The target is a SAM domain-containing protein from Eumetazoa.

Target sequence: MASSGSDMSFWIGFFKEAGIPAGDAANYAVTFSDNRITRSMLLDLNKEYLNDMGITILGDVIAILKHSKTVFNQVPE

Starting antibody Fv, numbered sequentially along each chain: VH: EVQLLESGGDLIQPGGSLRLSCAASGVTLSNYALSWVRQAPGKGLEWVSIIILADYILYADSVKGRFTISRDNSKNTLYLQMHSLRAEDTAVYYCAREPSSTQMGVWGKGTTVTVSS VL: DIVMTQSPSFLSASVGDRVTITCRASQGINYYLAWYQQKPGKAPKLLIQATSTLQSGVPSRFSGSGSGTEFTLTISSLQPEDFATYYCQQDSGNSYTFGQGTKVEIK

Co-folded model of the target and the binder:
């Protein structure tokens, strides 16, 4: 479902666009990849799932969930 | 204990090339965001480049097309390959591991690049 | 690149003074702003991350506030070891730009 390098770059970009600092963006990208999170799952994410993956900083959780809705609703060109 | 050490700074003529190295000890560089930051004599800090994990790379506009950041995780080393050097590239170059919620940031001591006729 | 503008660029103050340094971003950066201190001949030292999170070992007289495009570093009672140059850095978007710096000198 996901390719290795391009999936990681997608997640880093996703977290940076959500406003996550670079160091945490790296950590979160690895975490999403390790847990096999895909773009199709963005509306399924919630606080509990993020917390289960060790993403517990509330501001980051809110930013990720907000950005997930934005990214899911985008029409690809 | 945890240290980053830059090397490869030199005096070089405009148009020349250099490769800077940043060797880490007491910390692994894999799975982190790593950056180069420079400071011209008497001037402020200027971000140069960042690499996040293996291949998410950004450059400051002033160095795009001339500088290349890379890492070799087997050697625990970060690199900055510089080409087409100009006088305005004269600076102390720092490497840094970016901080996160779980890890403190780390800065090297810097290496000096002087570009002069 | 997001431009970060600090004010003032230079500040003369006495020990015990309350010092305020402002940093403005050319576009919104949420709370993703760091403050660094640099003394001559030394690498920068991170003081504050994410606008207001004080780093380990940093004295409590340092504090940060702000959001969006305007941010402030405050030193509540300036000490002799605080004479240094201070930089803000945004850590959001496609660049990681620093402000031009604020040099704090003894009056």
């Amino acid at each position: 479902m996901a390719s290795s390098g391009s999936d990681m770059s997608f997640w880093i970009g996703f977290f940076k666009e959500a406003g996550i600092p670079a160091g945490d963006a790296a950590n979160y990208a690895v975490t999403f990849s390790d847990n096999r999170i895909t773009r199709s799952m963005l509306l399924d994410l919630n606080k509990e799932y993020l917390n289960d993956m060790g993403i517990t900083i509330l501001g980051d959780v809110i930013a990720i969930l907000k950005h997930s809705k934005t990214v899911f609703n985008q029409v690809p060109e | 204990e945890v240290q980053l050490l830059e090397s490869g700074g030199d005096l070089i003529q405009p148009g020349g090339s250099l490769r800077l190295s940043c060797a880490a000890s007491g910390v692994t560089l894999s799975n982190y965001a790593l950056s180069w930051v420079r400071q011209a004599p008497g001037k402020g800090l200027e971000w140069v480049s960042i690499i996040i994990l293996a291949d998410y790379i950004l450059y400051a506009d002033s160095v795009k097309g001339r500088f290349t950041i890379s890492r070799d995780n087997s050697k625990n080393t970060l690199y900055l390959q510089m080409h087409s050097l100009r006088a305005e590239d004269t600076a102390v170059y720092y490497c840094a591991r970016e901080p996160s919620s779980t890890q403190m940031g780390v800065w090297g001591k810097g290496t000096t690049v002087t570009v002069s006729s | 690149d997001i431009v970060m503008t600090q004010s003032p660029s230079f500040l003369s103050a006495s020990v015990g003074d309350r010092v305020t340094i402002t940093c403005r971003a050319s576009q919104g950066i949420n709370y993703y702003l760091a403050w660094y201190q640099q003394k001559p001949g030394k690498a920068p030292k991170l003081l504050i991350q994410a606008t207001s999170t004080l780093q380990s070992g940093v004295p409590s007289r340092f504090s940060g506030s702000g959001s969006g495009t305007e941010f402030t570093l405050t030193i509540s009672s300036l000490q002799p070891e605080d004479f240094a140059t201070y930089y803000c850095q945004q850590d959001s978007g496609n660049s990681y730009t620093f402000g031009q710096g604020t040099k704090v000198e003894i009056k």

Every structure and outcome here is a computational prediction, and none has been measured.

## Heavy-chain L58F and P99G

Heavy-chain L58 grazes the target's K16, and P99 grazes its G23 and D24. Would a variant with L58F and P99G outcompete the starting design?

No, it is predicted to lose badly, with no reliable binding pose. Glycine may loosen CDR-H3, or phenylalanine may crowd its neighbours, but the two effects can't be separated.

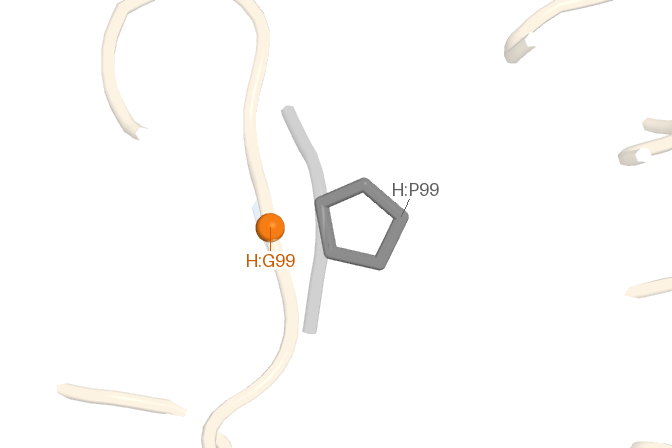
Heavy-chain P99G, with no target residue near enough to draw; close-ups show old side chains in gray, new ones in orange and target residues in blue. These views use one predicted model apiece and draw its polar contacts as dashes; some don't hold up in repeat predictions, and the text doesn't count them.

## Heavy-chain L53F

In CDR-H2, L53 sits against a hydrophobic patch formed by the target's M8, I12, A26 and V30. What does L53F do to affinity?

It sharply lowers the predicted affinity, and no convincing complex forms. Phenylalanine is hydrophobic too, but its broad, rigid ring probably doesn't fit where leucine does.

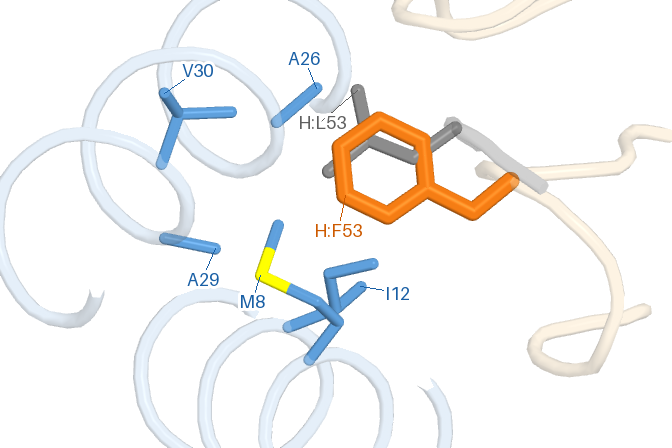
Heavy-chain L53F beside target M8, I12, A26 and V30.

## Heavy-chain I52W and D55Q

Heavy-chain I52 packs against the target's I12, A22 and A26, while D55 only brushes G5 and S9. Do I52W and D55Q together loosen the binder's hold?

Yes, the modelled hold is much weaker, and the pose becomes uncertain. Tryptophan may be too large for isoleucine's place, though D55Q could share the blame.

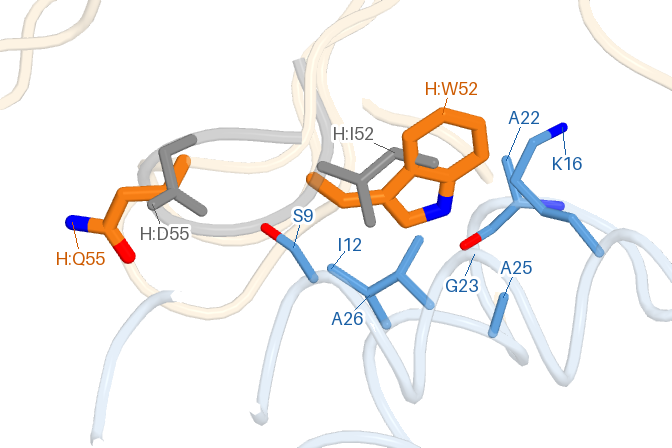
Heavy-chain I52W and D55Q, laid onto the earlier pose near target S9, I12, A22 and A26.

## Light-chain Y32K

In CDR-L1, Y32 lies against the target's G19 and P21 and hydrogen-bonds to the G19 backbone. Would you expect Y32K to help the binder engage?

No, predicted engagement is about the same. Lysine still touches G19, leaves P21 and bonds to the backbone of K16 instead. The trade seems roughly even, and the starting design remains the current lead.

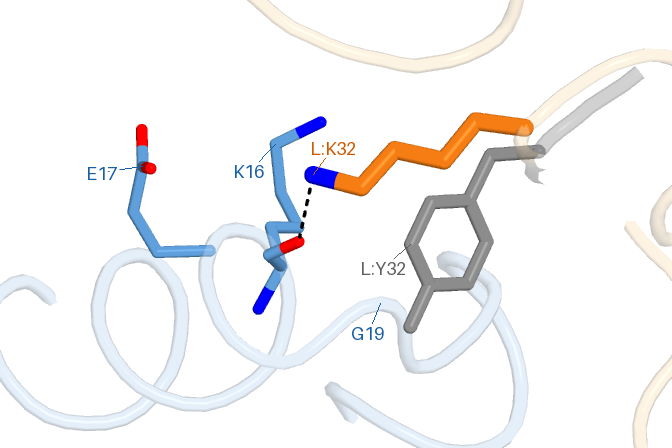
Light-chain Y32K near target K16, E17 and G19, with the old binder laid onto the new pose.

## Heavy-chain I52F

This variant changes only I52, the residue resting on the target's I12, A22 and A26. Would I52F outcompete the current lead?

No, it is expected to fall far behind, with no dependable pose. This position evidently needs more than hydrophobicity, and isoleucine's compact, branched shape may be what fits.

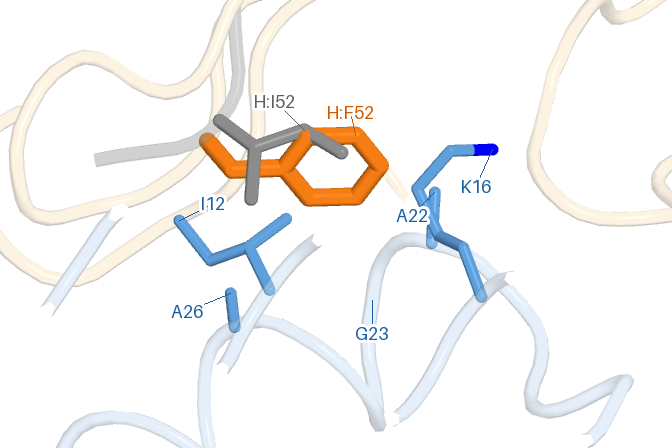
Heavy-chain I52F, laid onto the earlier pose near target I12, A22 and A26.

## Heavy-chain I52Q and E98I

Near I52 and its contacts with the target's I12, A22 and A26, heavy-chain E98 just reaches G23. What do I52Q and E98I do to affinity?

They lower it greatly in the prediction, leaving no trustworthy pose. A polar amide is probably a poor partner for this nonpolar surface, although losing E98 could also disturb CDR-H3.

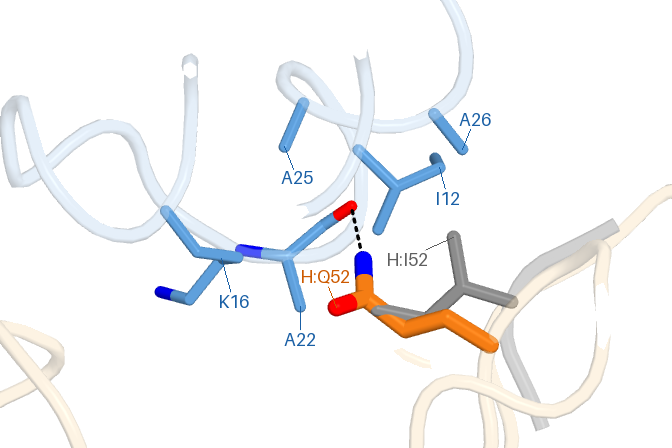
Heavy-chain I52Q near target I12, K16, A22 and A26.

## Heavy-chain L58A

L58 makes only glancing contact with the target's K16. Does trimming it with L58A reduce the binder's hold?

No, the computed hold is essentially unaffected. Alanine has no steady target contact, while heavy-chain I52 picks up K16 and D55 settles against M8 and S9. Leucine's bulk appears dispensable, but the current lead stays.

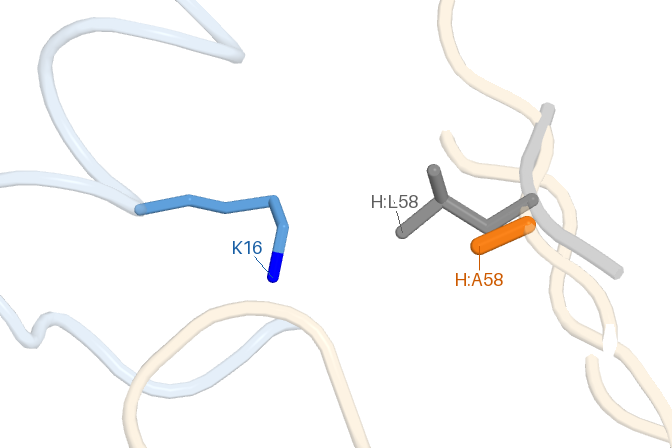
Heavy-chain L58A beside target K16.

## Heavy-chain S101N

In CDR-H3, S101 hydrogen-bonds to the target's D24 through both backbone and side chain, and touches I57. Would you expect S101N to help?

No, engagement looks unchanged in the model, so the substitution is not kept. Asparagine preserves those contacts, packs against D24 and adds a hydrogen bond to Y28. That bond may only repay the cost of taking the amide out of water.

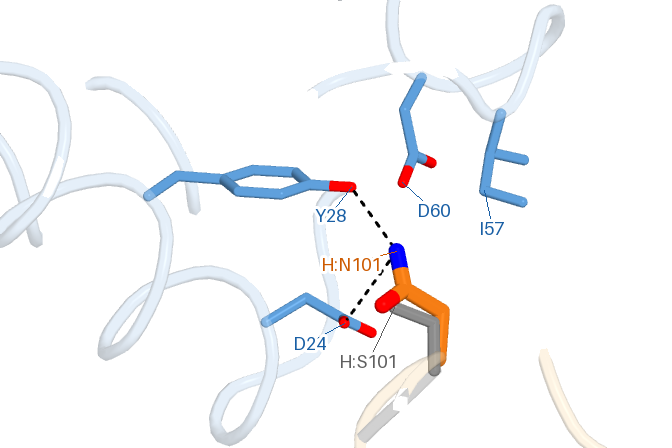
Heavy-chain S101N among target D24, Y28, I57 and D60.

## Heavy-chain L53M

Back at the target's M8, I12, A26 and V30, methionine takes the place of L53. Would L53M outcompete the current lead?

Plausibly not; they are predicted to be evenly matched. Methionine reaches the same residues, presumably flexing into a space that phenylalanine cannot fit. Elsewhere, heavy-chain I52 gains contact with K16, and light-chain Y32 loses its bond to G19.

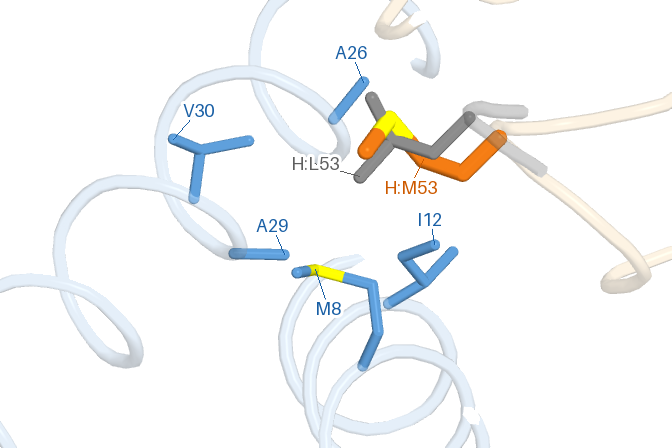
Heavy-chain L53M against target M8, I12, A26 and V30.

## Light-chain I29T

I29, in CDR-L1, has no steady contact with the target. What does I29T do to affinity?

It raises the predicted affinity, and this variant becomes the current lead. Threonine makes no steady contact either. Heavy-chain I52 gains the target's K16, D55 gains M8 and S9, and light-chain Y32 loses its bond to G19. Those shifts also appeared in neutral variants, so they don't explain the gain. An indirect effect on loop shape is possible.

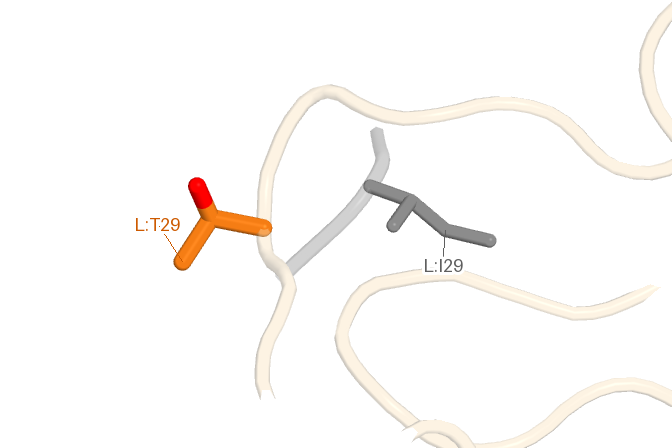
Light-chain I29T, with the old binder laid onto the new pose and no target residue near enough to draw.

## Heavy-chain L53I

L53 still covers the target's M8, I12, A26 and V30. Does switching to its isomer with L53I weaken the hold?

Yes, the predicted hold is reduced. Isoleucine keeps M8, I12 and A26 but misses V30, and heavy-chain D55 comes away from M8 and S9. Branching closer to the backbone probably keeps it from spanning the patch as leucine and methionine do.

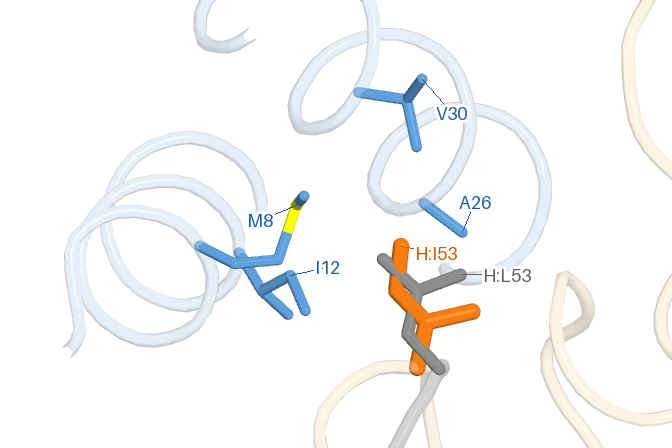
Heavy-chain L53I near target M8, I12, A26 and V30.

## Heavy-chain I52D and Q103D

I52 now touches the target's I12, K16, A22 and A26, while heavy-chain Q103 has no lasting contact. Would you expect I52D and Q103D to help?

No, they should hinder engagement severely, and the model finds no credible pose. Even with K16 nearby, burying a charge against I12 and the alanines is likely to be costly. The part played by Q103D is unknown.

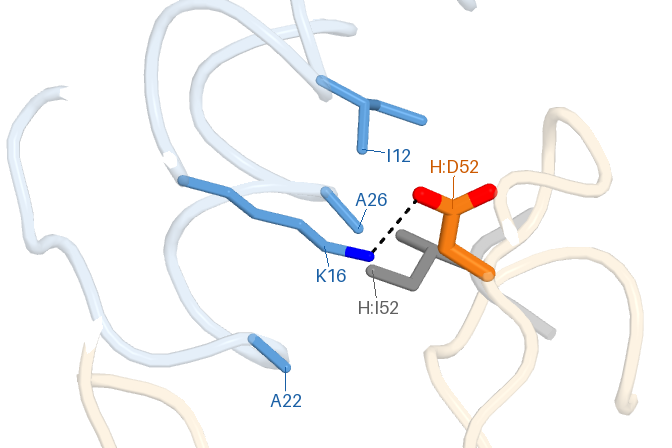
Heavy-chain I52D near target I12, K16, A22 and A26.

## Heavy-chain I52L and E98Y

I52 rests on the target's I12, K16, A22 and A26, and E98 skims A22 and G23. Would a variant with I52L and E98Y outcompete the current lead?

No, it is predicted to lose heavily, again without a settled pose. Position 52 may need isoleucine's exact shape, but a bulky tyrosine at 98 could be disruptive by itself.

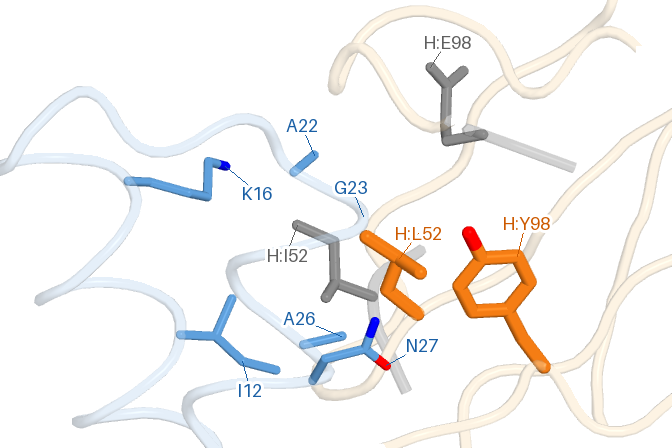
Heavy-chain I52L and E98Y near target I12, A22, G23 and A26.

## Heavy-chain Y56E

The ring of Y56, in CDR-H2, lies across the target's I12, G13 and K16. What does Y56E do to affinity?

It lowers the computed affinity. Glutamate keeps I12 and forms a salt bridge with K16, but gives up G13. K16 also loses its contact with heavy-chain I52 and its hydrogen bond to light-chain Y96, while heavy-chain S101 regains I57. An exposed salt bridge seems to be worth less than the ring's packing.

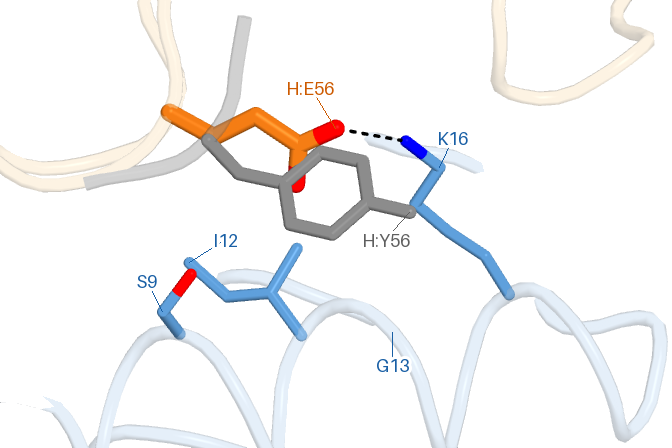
Heavy-chain Y56E beside target I12, G13 and K16.

## Heavy-chain P99I

P99 makes only slight contact with the target's G23 and D24. Does P99I reduce the binder's hold?

Yes, drastically in the prediction, and no clear pose survives. Such light contacts don't account for that. Proline may instead brace CDR-H3 so that S100 and S101 meet the target, which would also fit the result for the variant containing P99G.

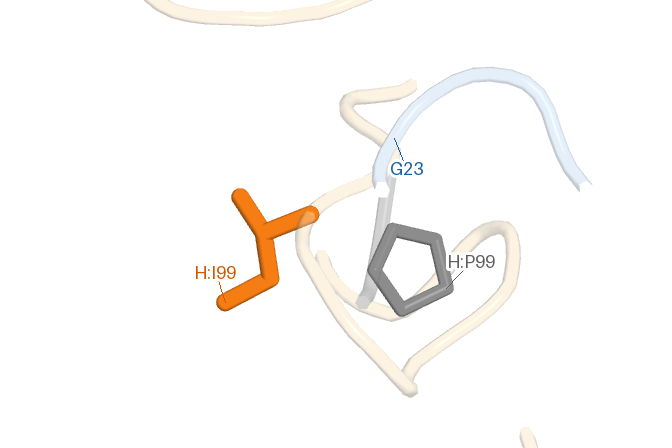
Heavy-chain P99I near target G23.

## Heavy-chain T102R and light-chain S92P

Heavy-chain T102 grazes the target's N27, while light-chain S92 touches G19 and hydrogen-bonds to its backbone. Would you expect T102R and S92P to help?

Yes, they are predicted to help, and both join the current lead. Arginine lies along N27 and hydrogen-bonds to T31 and the G54 backbone. Proline gives up serine's bond but nestles against K16, G19, I20 and P21. Light-chain Q49 gains P21, and K16 now bonds to heavy-chain Y56 while leaving heavy-chain I52 and light-chain Y96. Arginine's reach and proline's close fit could each contribute, but neither is tested alone.

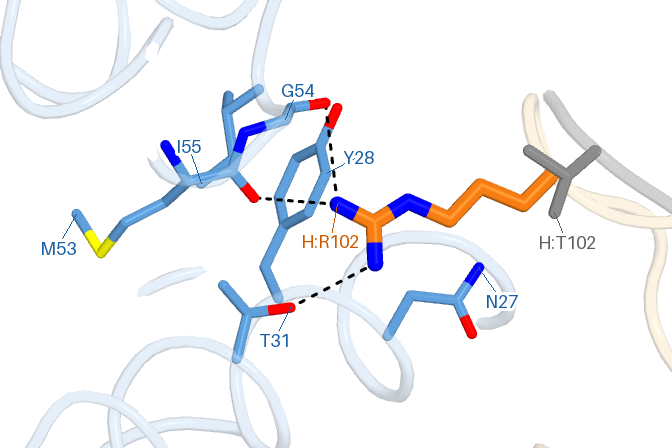
Heavy-chain T102R near target N27, T31, M53 and G54.

## Heavy-chain Y32S

In CDR-H1, Y32 only brushes the target's A26. Would Y32S outcompete the current lead?

Yes, the prediction says it would, and the substitution is kept. Serine touches A26 just as lightly, so direct contact doesn't explain the improvement. Removing the ring may give neighbouring loops room to settle.

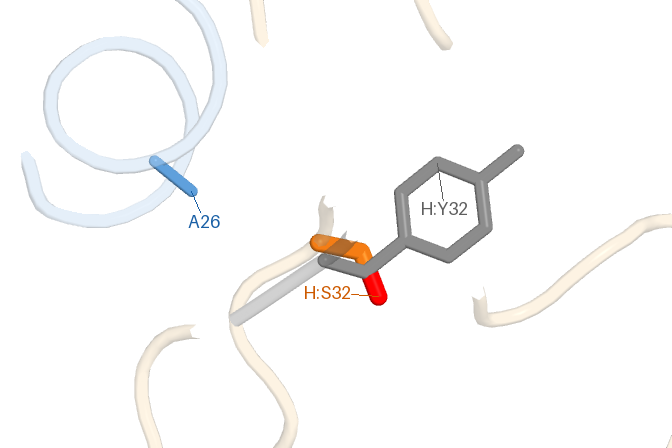
Heavy-chain Y32S beside target A26.

## What this target wants

The best design carries light-chain I29T and S92P with heavy-chain Y32S and T102R. It is predicted to bind far better than the starting design, with a confidently modelled interface.

Final sequence: VH: EVQLLESGGDLIQPGGSLRLSCAASGVTLSNSALSWVRQAPGKGLEWVSIIILADYILYADSVKGRFTISRDNSKNTLYLQMHSLRAEDTAVYYCAREPSSRQMGVWGKGTTVTVSS VL: DIVMTQSPSFLSASVGDRVTITCRASQGTNYYLAWYQQKPGKAPKLLIQATSTLQSGVPSRFSGSGSGTEFTLTISSLQPEDFATYYCQQDPGNSYTFGQGTKVEIK

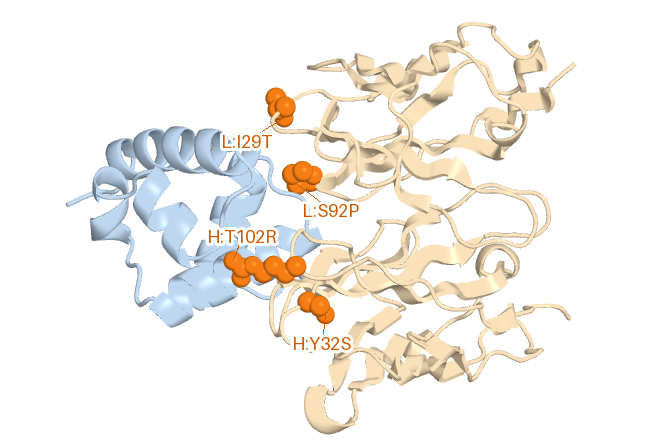
The final complex, with the target in pale blue, the binder in pale orange and the substituted side chains as orange spheres.

Against the target's M8, I12, A26 and V30, the predictions favor closely fitted aliphatic side chains: isoleucine at heavy-chain 52, and leucine or methionine at 53. Beside them, tyrosine at 56 packs against S9 and I12 and hydrogen-bonds to K16.

In CDR-H3, they favor proline at 99 followed by small polar residues, with S100 bonding to the target's N27 and serine or asparagine at 101 bonding to D24. The best design extends this polar edge with R102, which in the final model reaches T31 and the M53 backbone. It pairs that with light-chain P92 against the target's G19–P21 loop, flanked by D91 and G93 bonding to A22 and K16. Serine at heavy-chain 32 and threonine at light-chain 29 are also favored, despite having little or no target contact.

The predictions argue against aromatic rings at heavy-chain 52 or 53, isoleucine at 53, and trading the Y56 ring for a salt bridge. Every variant that replaces heavy-chain I52 or P99 fares far worse, though most carry a second substitution, so both residues look best left in place.